User: Which surface does this antibody Fv cover on its target, a bacterial nucleotidyltransferase domain-containing protein?

Target: MNTMPVSEVIEKVADVCKKNGVQRLDLFGSFATGTQTPTSDIDFVVYGCKDLLKLERDLESIDTLRKIDIFDYDSIKNPFLLEDIEKYGKQIY

Starting Fv: VH: EVQLVQSGAEVKKPGESLKISCKGSGYIFDLSLIGWVRQMPGKGLEWMGIIDVETSQIRYSPSFQGQVTISADKSITTAYLQWSSLKASDTAMYYCARFRNSDTRIYWGQGTLVTVSS VL: DIVMTQTPLSSPVTLGQPASISCRSSQSLGDEYSEDIPSWLQQRPGQPPRLLIYDATNRFSGVPDRFSGSGAGTDFTLKISRVEAEDVGVYYCMQIKYVPFTFGGGTKVEIK

A model of the two together, with the target as the first chain:
Amino acid sequence: MNTMPVSEVIEKVADVCKKNGVQRLDLFGSFATGTQTPTSDIDFVVYGCKDLLKLERDLESIDTLRKIDIFDYDSIKNPFLLEDIEKYGKQIY
Amino acid sequence: EVQLVQSGAEVKKPGESLKISCKGSGYIFDLSLIGWVRQMPGKGLEWMGIIDVETSQIRYSPSFQGQVTISADKSITTAYLQWSSLKASDTAMYYCARFRNSDTRIYWGQGTLVTVSS
Amino acid sequence: DIVMTQTPLSSPVTLGQPASISCRSSQSLGDEYSEDIPSWLQQRPGQPPRLLIYDATNRFSGVPDRFSGSGAGTDFTLKISRVEAEDVGVYYCMQIKYVPFTFGGGTKVEIK
């Protein structure tokens, strides 16, 4: 079974995000903390995203079986989540 | 319509326990952040603490840590505030307030007056 | 803790005249990516608080357009363009960006 390496998935996500005007991108969740499993979703935090629906549609073009979860930083009002992003997030660009 | 209905007024003696409730309707309870707010007679508003219903994470304001317990029961869409031993200084109006993960629109309960007197 | 300082403490206003309430946070509530700006609440006599303005400028459903919010950084303002009798009450700013959440001390608006 052909599976794209996670590092390549991250690079492709970053490219799509840059084309969508995303000002900053963080890796979040299990991949940021090193607790991932072979089936873990890849979680990202996007900063300055103007059109989240378009970004999500554009990300569908990435050929991976892993679910890509996008957290839109600008819309997060949950203080527990904001603290976790600050503590455990890893900035990609 | 979003509603938060709190339990009725309470008259208690110092040292008694108490659990007051905040029942929600008209929204998805599991996606809620529920906060409790104290208003002492003639005073302003104070956040006591907050629960993320989905994850069960709780954060208390420092002056309320160890003084009260916040909890929620998803099966009956209800959040709770409880004291194991009331003091006269706990006499106040208590409000629950609700918002969502990506929404700062806050909905308020009607308040529960707690009177603690010897 | 973020301190929210409101001024004035009391605002007696002639009916039909404007009122202006200031709120200052002890540190910035926004950053270069996020404009987390405080909310404004109204508490009429004998009633629970109700939301007027969220995210500094957005009026909540059913709030008249005579209420407006503004500000950035650490300085925020609630304005009532023409005070009506039903506007009597205490107004609070509040922040829910940082734990513990905090309220301003309140501003009492009354008709003189």

Advisor: It covers loop residues Lys77 and Asn78, helical residues including Tyr73, Pro79, Phe80 and Glu83, and strand residues Gln23 and Tyr47. Binder residues carry HC or LC for heavy or light chain, numbered sequentially along each; unprefixed residues are the target's. Every structure and binding effect here is computed, not measured.

User: What do LC Y33F and LC K97R do to the strength of the complex?

Advisor: They are predicted to strengthen it, and the pair becomes the baseline, the design that later mutations build on. LC Phe33 keeps Gln23, Tyr47 and Tyr73 as neighbours and trades Arg24 for Gly48. LC Arg97 rests against Leu82, which the lysine only grazed. Either mutation could be responsible.

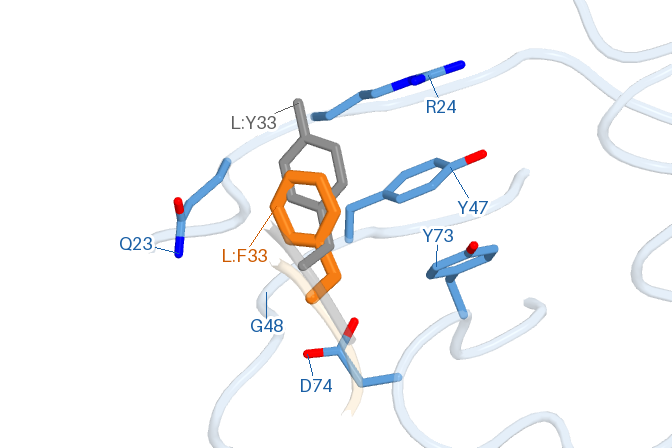
LC Y33F near Gln23, Tyr47 and Tyr73, with the old side chain gray, the new orange and target residues blue. Each close-up shows one of several predicted models, with close polar atoms joined by dashes; a bond that most other predictions lack is treated as absent in the text.

User: Does HC N101W improve affinity?

Advisor: No, predicted affinity drops sharply. HC Asn101 nestles against Ile76 and Asn78, hydrogen-bonding to the backbone of Lys77 and Asn78. The variant has no reliable pose, but tryptophan is probably too bulky for so close an approach.

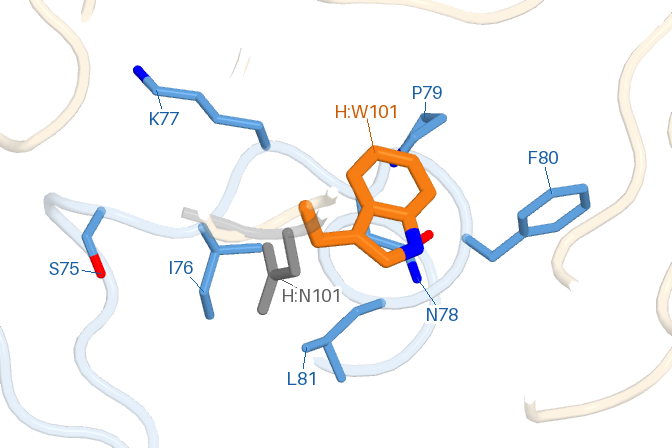
HC N101W laid onto the earlier pose, beside Ile76, Lys77 and Asn78.

User: If we make HC Q57M and HC N101H, do we lose affinity?

Advisor: Yes, computed affinity falls steeply. The pair replaces a glutamine lying against Phe80 and the asparagine gripping the target's loop. With no trustworthy pose, the blame cannot be divided.

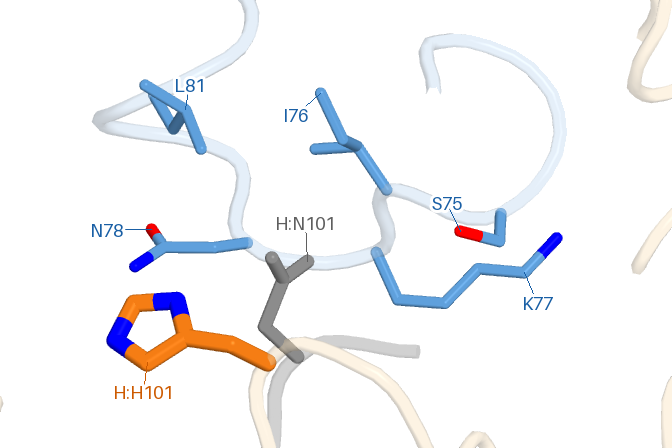
HC N101H laid onto the earlier pose, beside Lys77 and Asn78.

User: Explain what HC Q57R does to binding.

Advisor: It enhances predicted binding and joins the baseline. HC Arg57 keeps the glutamine's contact with Phe80 and adds a salt bridge to Asp84. Arginine's long stem and charged tip seem well matched to an aromatic ring bordered by acids.

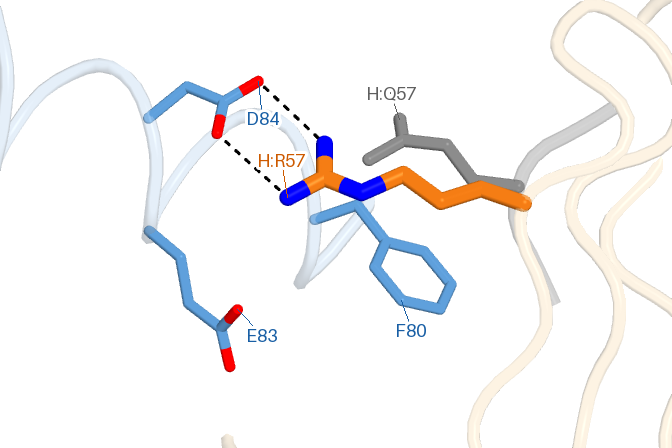
HC Q57R with Phe80, Glu83 and Asp84.

User: Are LC F33N and LC I96A deleterious to binding?

Advisor: Yes, severely so in the prediction, which yields no dependable pose. LC Phe33 lies against Gln23, Tyr47, Gly48 and Tyr73, while LC Ile96 only skims Lys77 and Pro79. Losing the ring is the likelier cause, though this round does not isolate it.

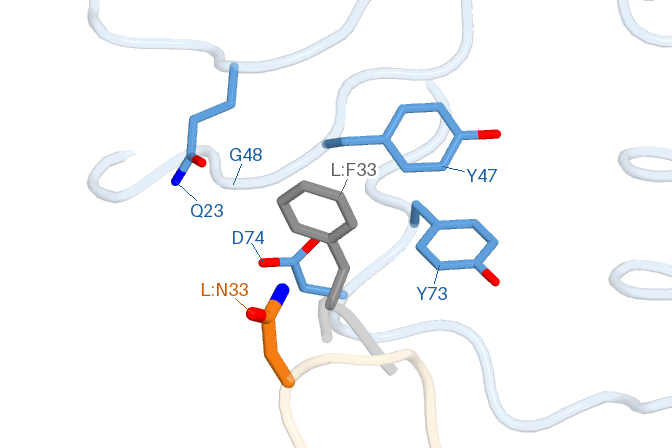
LC F33N laid onto the earlier pose, near Gln23, Tyr47 and Tyr73.

User: Is HC D52N an upgrade over the baseline?

Advisor: No, it's a large predicted downgrade. HC Asp52 hydrogen-bonds to Asn78 and touches Phe80, whereas the variant cannot be placed with confidence. Asparagine is almost the same size, so the carboxylate itself probably matters.

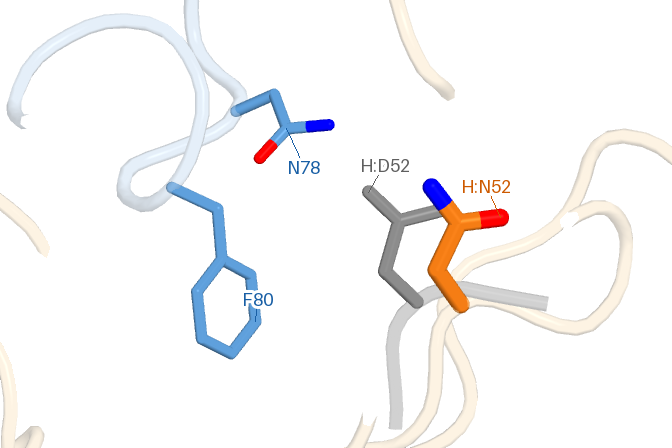
HC D52N laid onto the earlier pose, with Asn78 and Phe80.

User: What does HC D103S do to the strength of the complex?

Advisor: Nothing notable is predicted, so the baseline stands. Both side chains merely brush Lys77, and HC Asn101 rearranges its hydrogen bonds to the loop. This acid appears to contribute little.

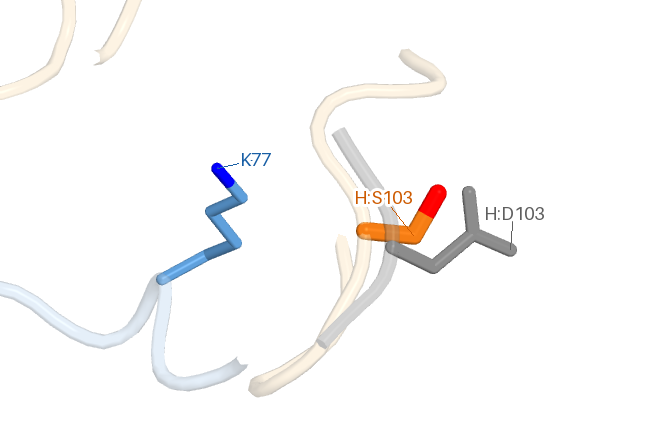
HC D103S beside Lys77.

User: Do LC F33R and LC V99T improve affinity?

Advisor: No, modelled affinity drops. LC Arg33 leaves the ring's patch to hydrogen-bond with the backbone of Tyr73, Asp74 and Ile76, bringing its positive charge near Lys77, and LC Asp31 loses Tyr73. LC Thr99 stays on Pro79 and adds a hydrogen bond to Glu83. Lost packing and charge repulsion may outweigh the new bonds.

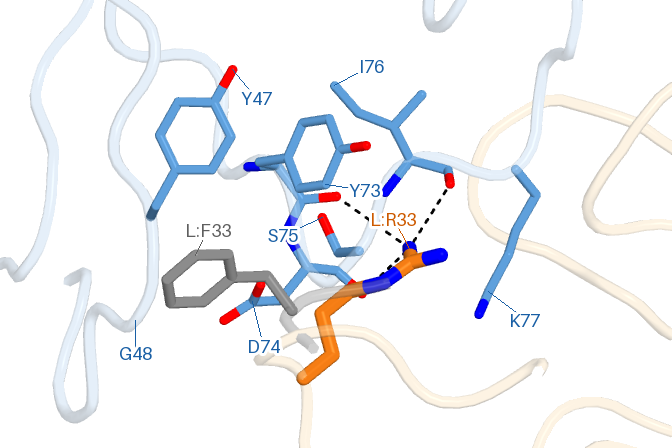
LC F33R with Tyr73, Asp74, Ile76 and Lys77.

User: If we make HC D52M, do we lose affinity?

Advisor: Yes, predicted affinity falls a long way. Methionine still touches Phe80 but gives up the hydrogen bond to Asn78. Together with HC D52N, this suggests that neither packing nor a neutral amide can replace the charged acceptor.

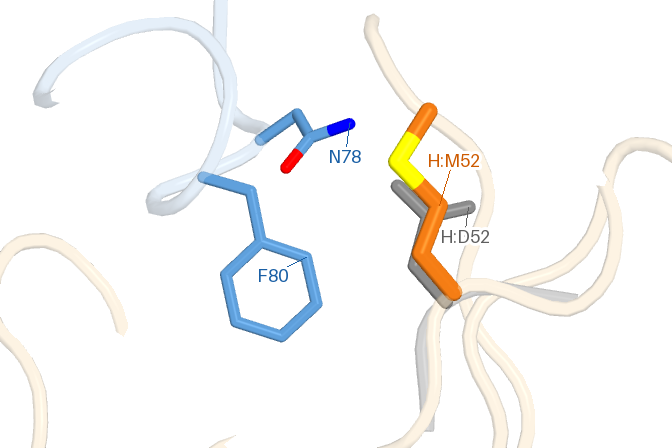
HC D52M with Asn78 and Phe80.

User: Explain what HC R57L does to binding.

Advisor: It greatly impairs computed binding, leaving no credible pose. Leucine might suit Phe80, but it cannot reproduce arginine's salt bridge to Asp84. Since glutamine is workable here, a polar tip may matter even without charge.

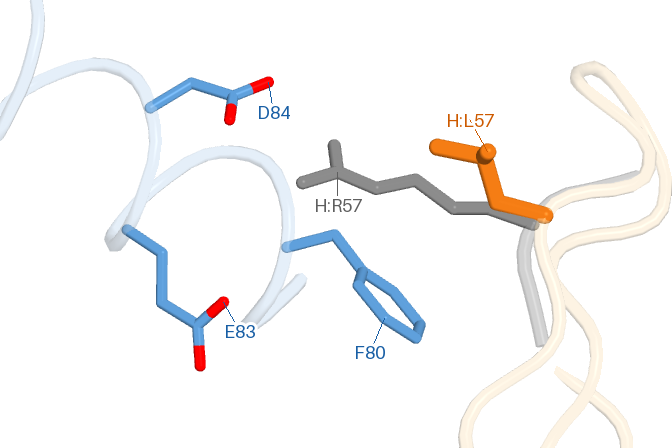
HC R57L laid onto the earlier pose, with Phe80, Glu83 and Asp84.

User: Is HC N101D deleterious?

Advisor: No, it is predicted to be neutral, and the baseline keeps asparagine. HC Asp101 loses Ile76 but still lies against Asn78, and its backbone bonds to that of Lys77 and Asn78. Compact shape seems more important here than charge.

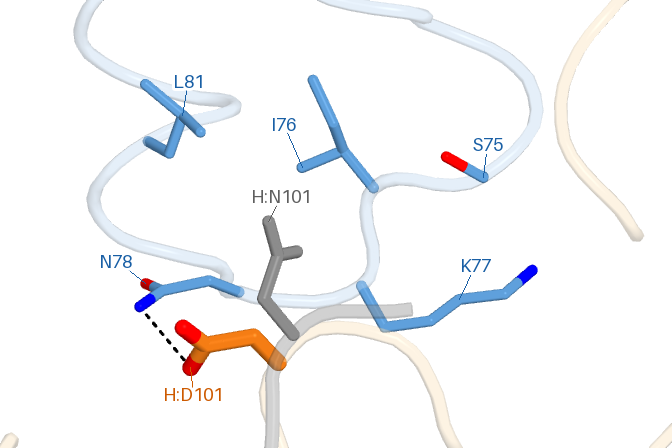
HC N101D beside Ile76, Lys77 and Asn78.

User: Are HC I50V and LC I96Y an upgrade?

Advisor: No, they're a predicted sideways move, and neither is kept. The shorter HC Val50 still reaches Phe80. LC Tyr96 stays marginal, grazing Pro79 where isoleucine grazes both Pro79 and Lys77.

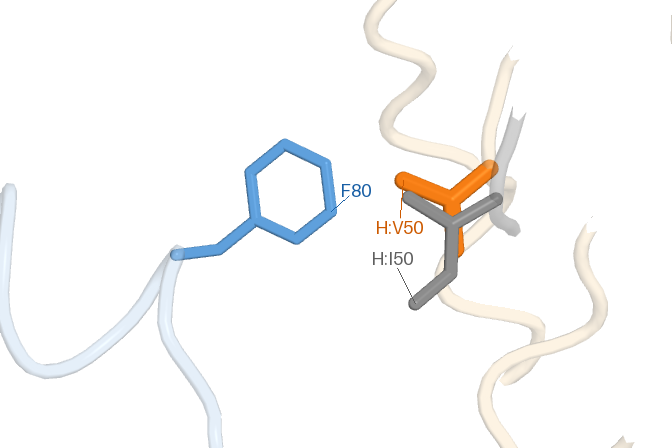
HC I50V beside Phe80.

User: What do LC F33L and LC I96Y do to the strength of the complex?

Advisor: They are expected to weaken it greatly. LC Leu33 keeps Gln23 and Tyr47 and picks up Arg24, but loses Gly48 and Tyr73. LC Asp31 also stops leaning on Tyr73. LC I96Y is tolerated in the previous round's pair, so suspicion falls on the missing ring.

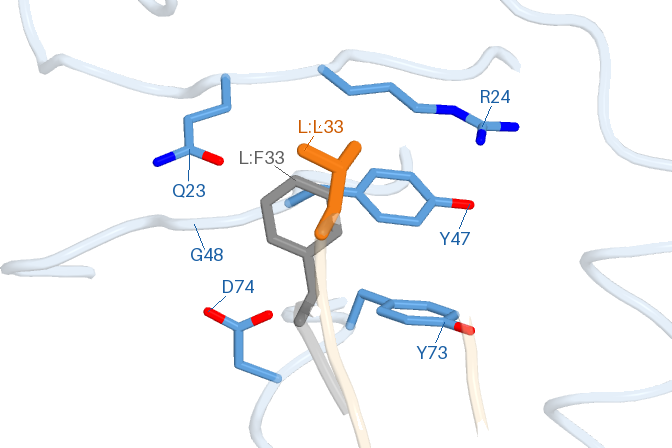
LC F33L with Gln23, Arg24, Tyr47 and Tyr73.

User: Could you tell me whether HC F99R improves affinity?

Advisor: Yes, predicted affinity improves, and the mutation enters the baseline. Phenylalanine hardly reaches Lys77 and Pro79, whereas HC Arg99 hydrogen-bonds to the Lys77 backbone. Nearby, HC Leu33 shifts from Asn78 and Phe80 to Pro79, and HC Arg57 gains a salt bridge to Glu83. A long donor plausibly suits this loop's backbone better than a nonpolar ring.

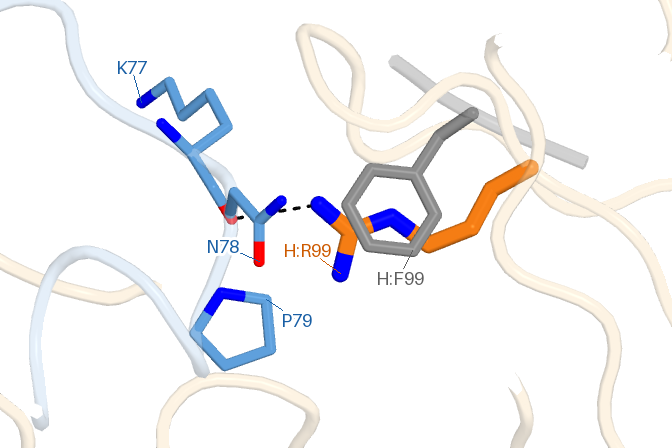
HC F99R with Lys77, Asn78 and Pro79.

User: If we make HC I28D and LC V99L, do we lose affinity?

Advisor: No, the prediction is a gain, and both are carried forward. HC position 28 has no steady target contact either way, LC Leu99 touches Pro79 and Phe80 just as valine does, and HC Arg57 loses its bridge to Glu83. The contacts don't explain this result.

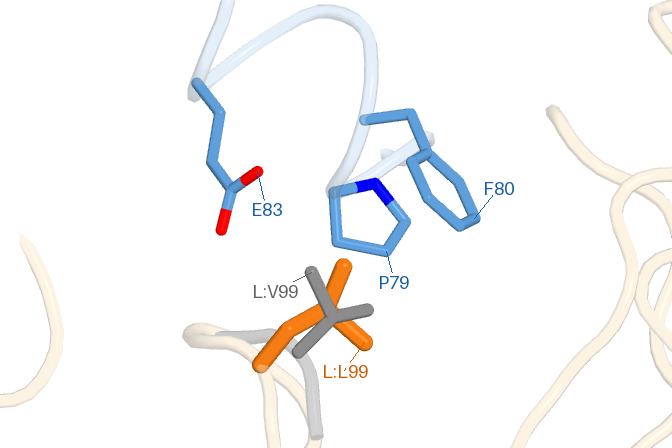
LC V99L with Pro79, Phe80 and Glu83.

User: Explain what HC L33Q and LC R97W do to binding.

Advisor: They impair modelled binding. HC Gln33 trades Pro79 for Phe80 and hydrogen-bonds to Asn78, while HC Asp52 loses its own bond to Asn78. LC Trp97 keeps Leu82 but lacks the hydrogen bond that arginine now makes to Tyr73. Either lost bond could account for the decline.

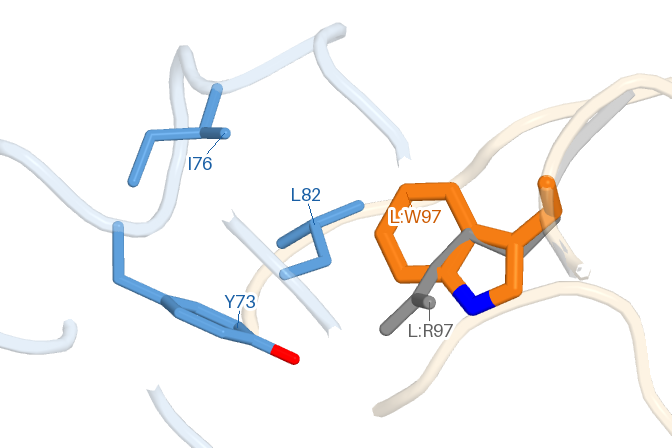
LC R97W with Tyr73, Ile76 and Leu82.

User: Are HC R57F and HC D103E deleterious?

Advisor: Yes, strongly so by prediction, and no reliable pose emerges. Phenylalanine cannot form arginine's bridge to Asp84. HC Asp103 only skims Lys77 and tolerates serine, so HC R57F is the likelier cause.

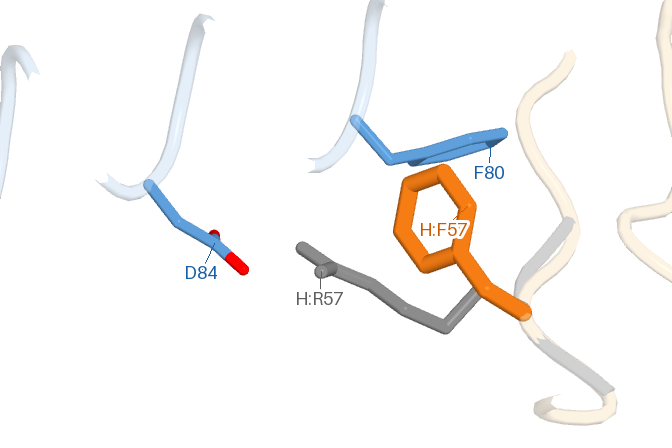
HC R57F laid onto the earlier pose, with Phe80 and Asp84.

User: Are HC R59F and LC F33M an upgrade over the baseline?

Advisor: No, they're a major computed downgrade. HC Phe59 retains Phe80 but forfeits the salt bridge to Glu83. LC Met33 slides off Gln23, Tyr47 and Tyr73 to lie along Gly48, Cys49 and Lys50, and LC Asp31 and LC Ser34 lose Tyr73 too. Both mutations may contribute.

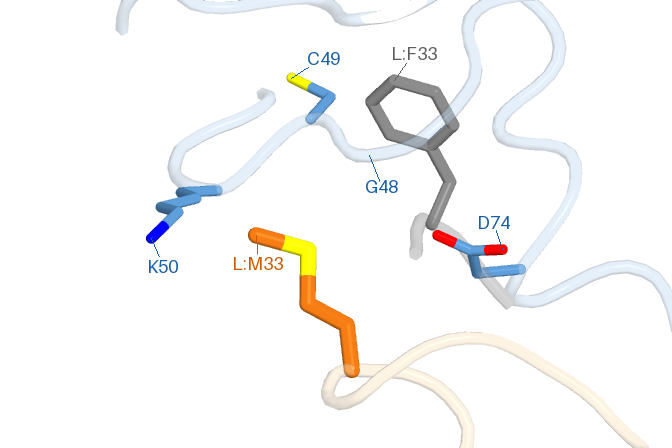
LC F33M with the old binder laid onto the new pose, near Gly48, Cys49 and Lys50.

User: Which design ranks highest overall?

Advisor: The one carrying HC I28D, Q57R and F99R with LC Y33F, K97R and V99L. It is predicted to bind far better than the start, with a confidently modelled interface.

Its sequence: VH: EVQLVQSGAEVKKPGESLKISCKGSGYDFDLSLIGWVRQMPGKGLEWMGIIDVETSRIRYSPSFQGQVTISADKSITTAYLQWSSLKASDTAMYYCARRRNSDTRIYWGQGTLVTVSS VL: DIVMTQTPLSSPVTLGQPASISCRSSQSLGDEFSEDIPSWLQQRPGQPPRLLIYDATNRFSGVPDRFSGSGAGTDFTLKISRVEAEDVGVYYCMQIRYLPFTFGGGTKVEIK

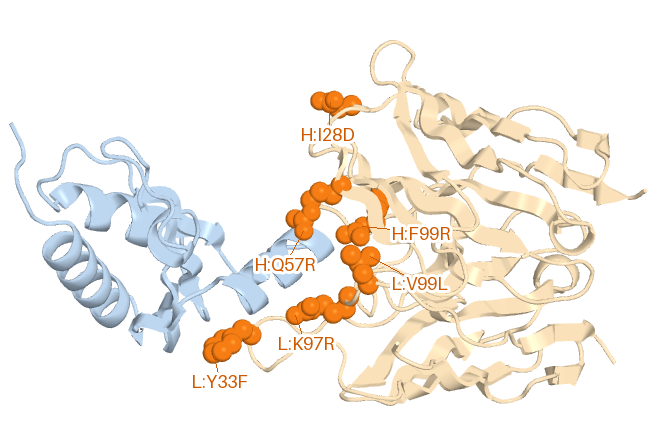
The whole final complex, target pale blue and binder pale orange, with side chains that differ from the start as orange spheres.

User: What does this target want from a binder?

Advisor: Around Phe80, the predictions favor arginines at HC 57 and 59, which lie against the ring and pair with Asp84 and Glu83. At Lys77 and Asn78 they favor hydrogen bonding, from a carboxylate at HC 52, a long donor at HC 99 and a compact asparagine or aspartate at HC 101. Pro79 is covered by the nonpolar HC Leu33, LC Leu99 and LC Phe101. Around Tyr73, an aromatic ring at LC 33 and arginine at LC 97 appear preferred, though that evidence comes only from paired mutations.

The predictions disfavor bulky rings at HC 101, nonpolar replacements for the arginines around Phe80, removal of the HC 52 acid, and new hydrogen bonds that come at the cost of established contacts.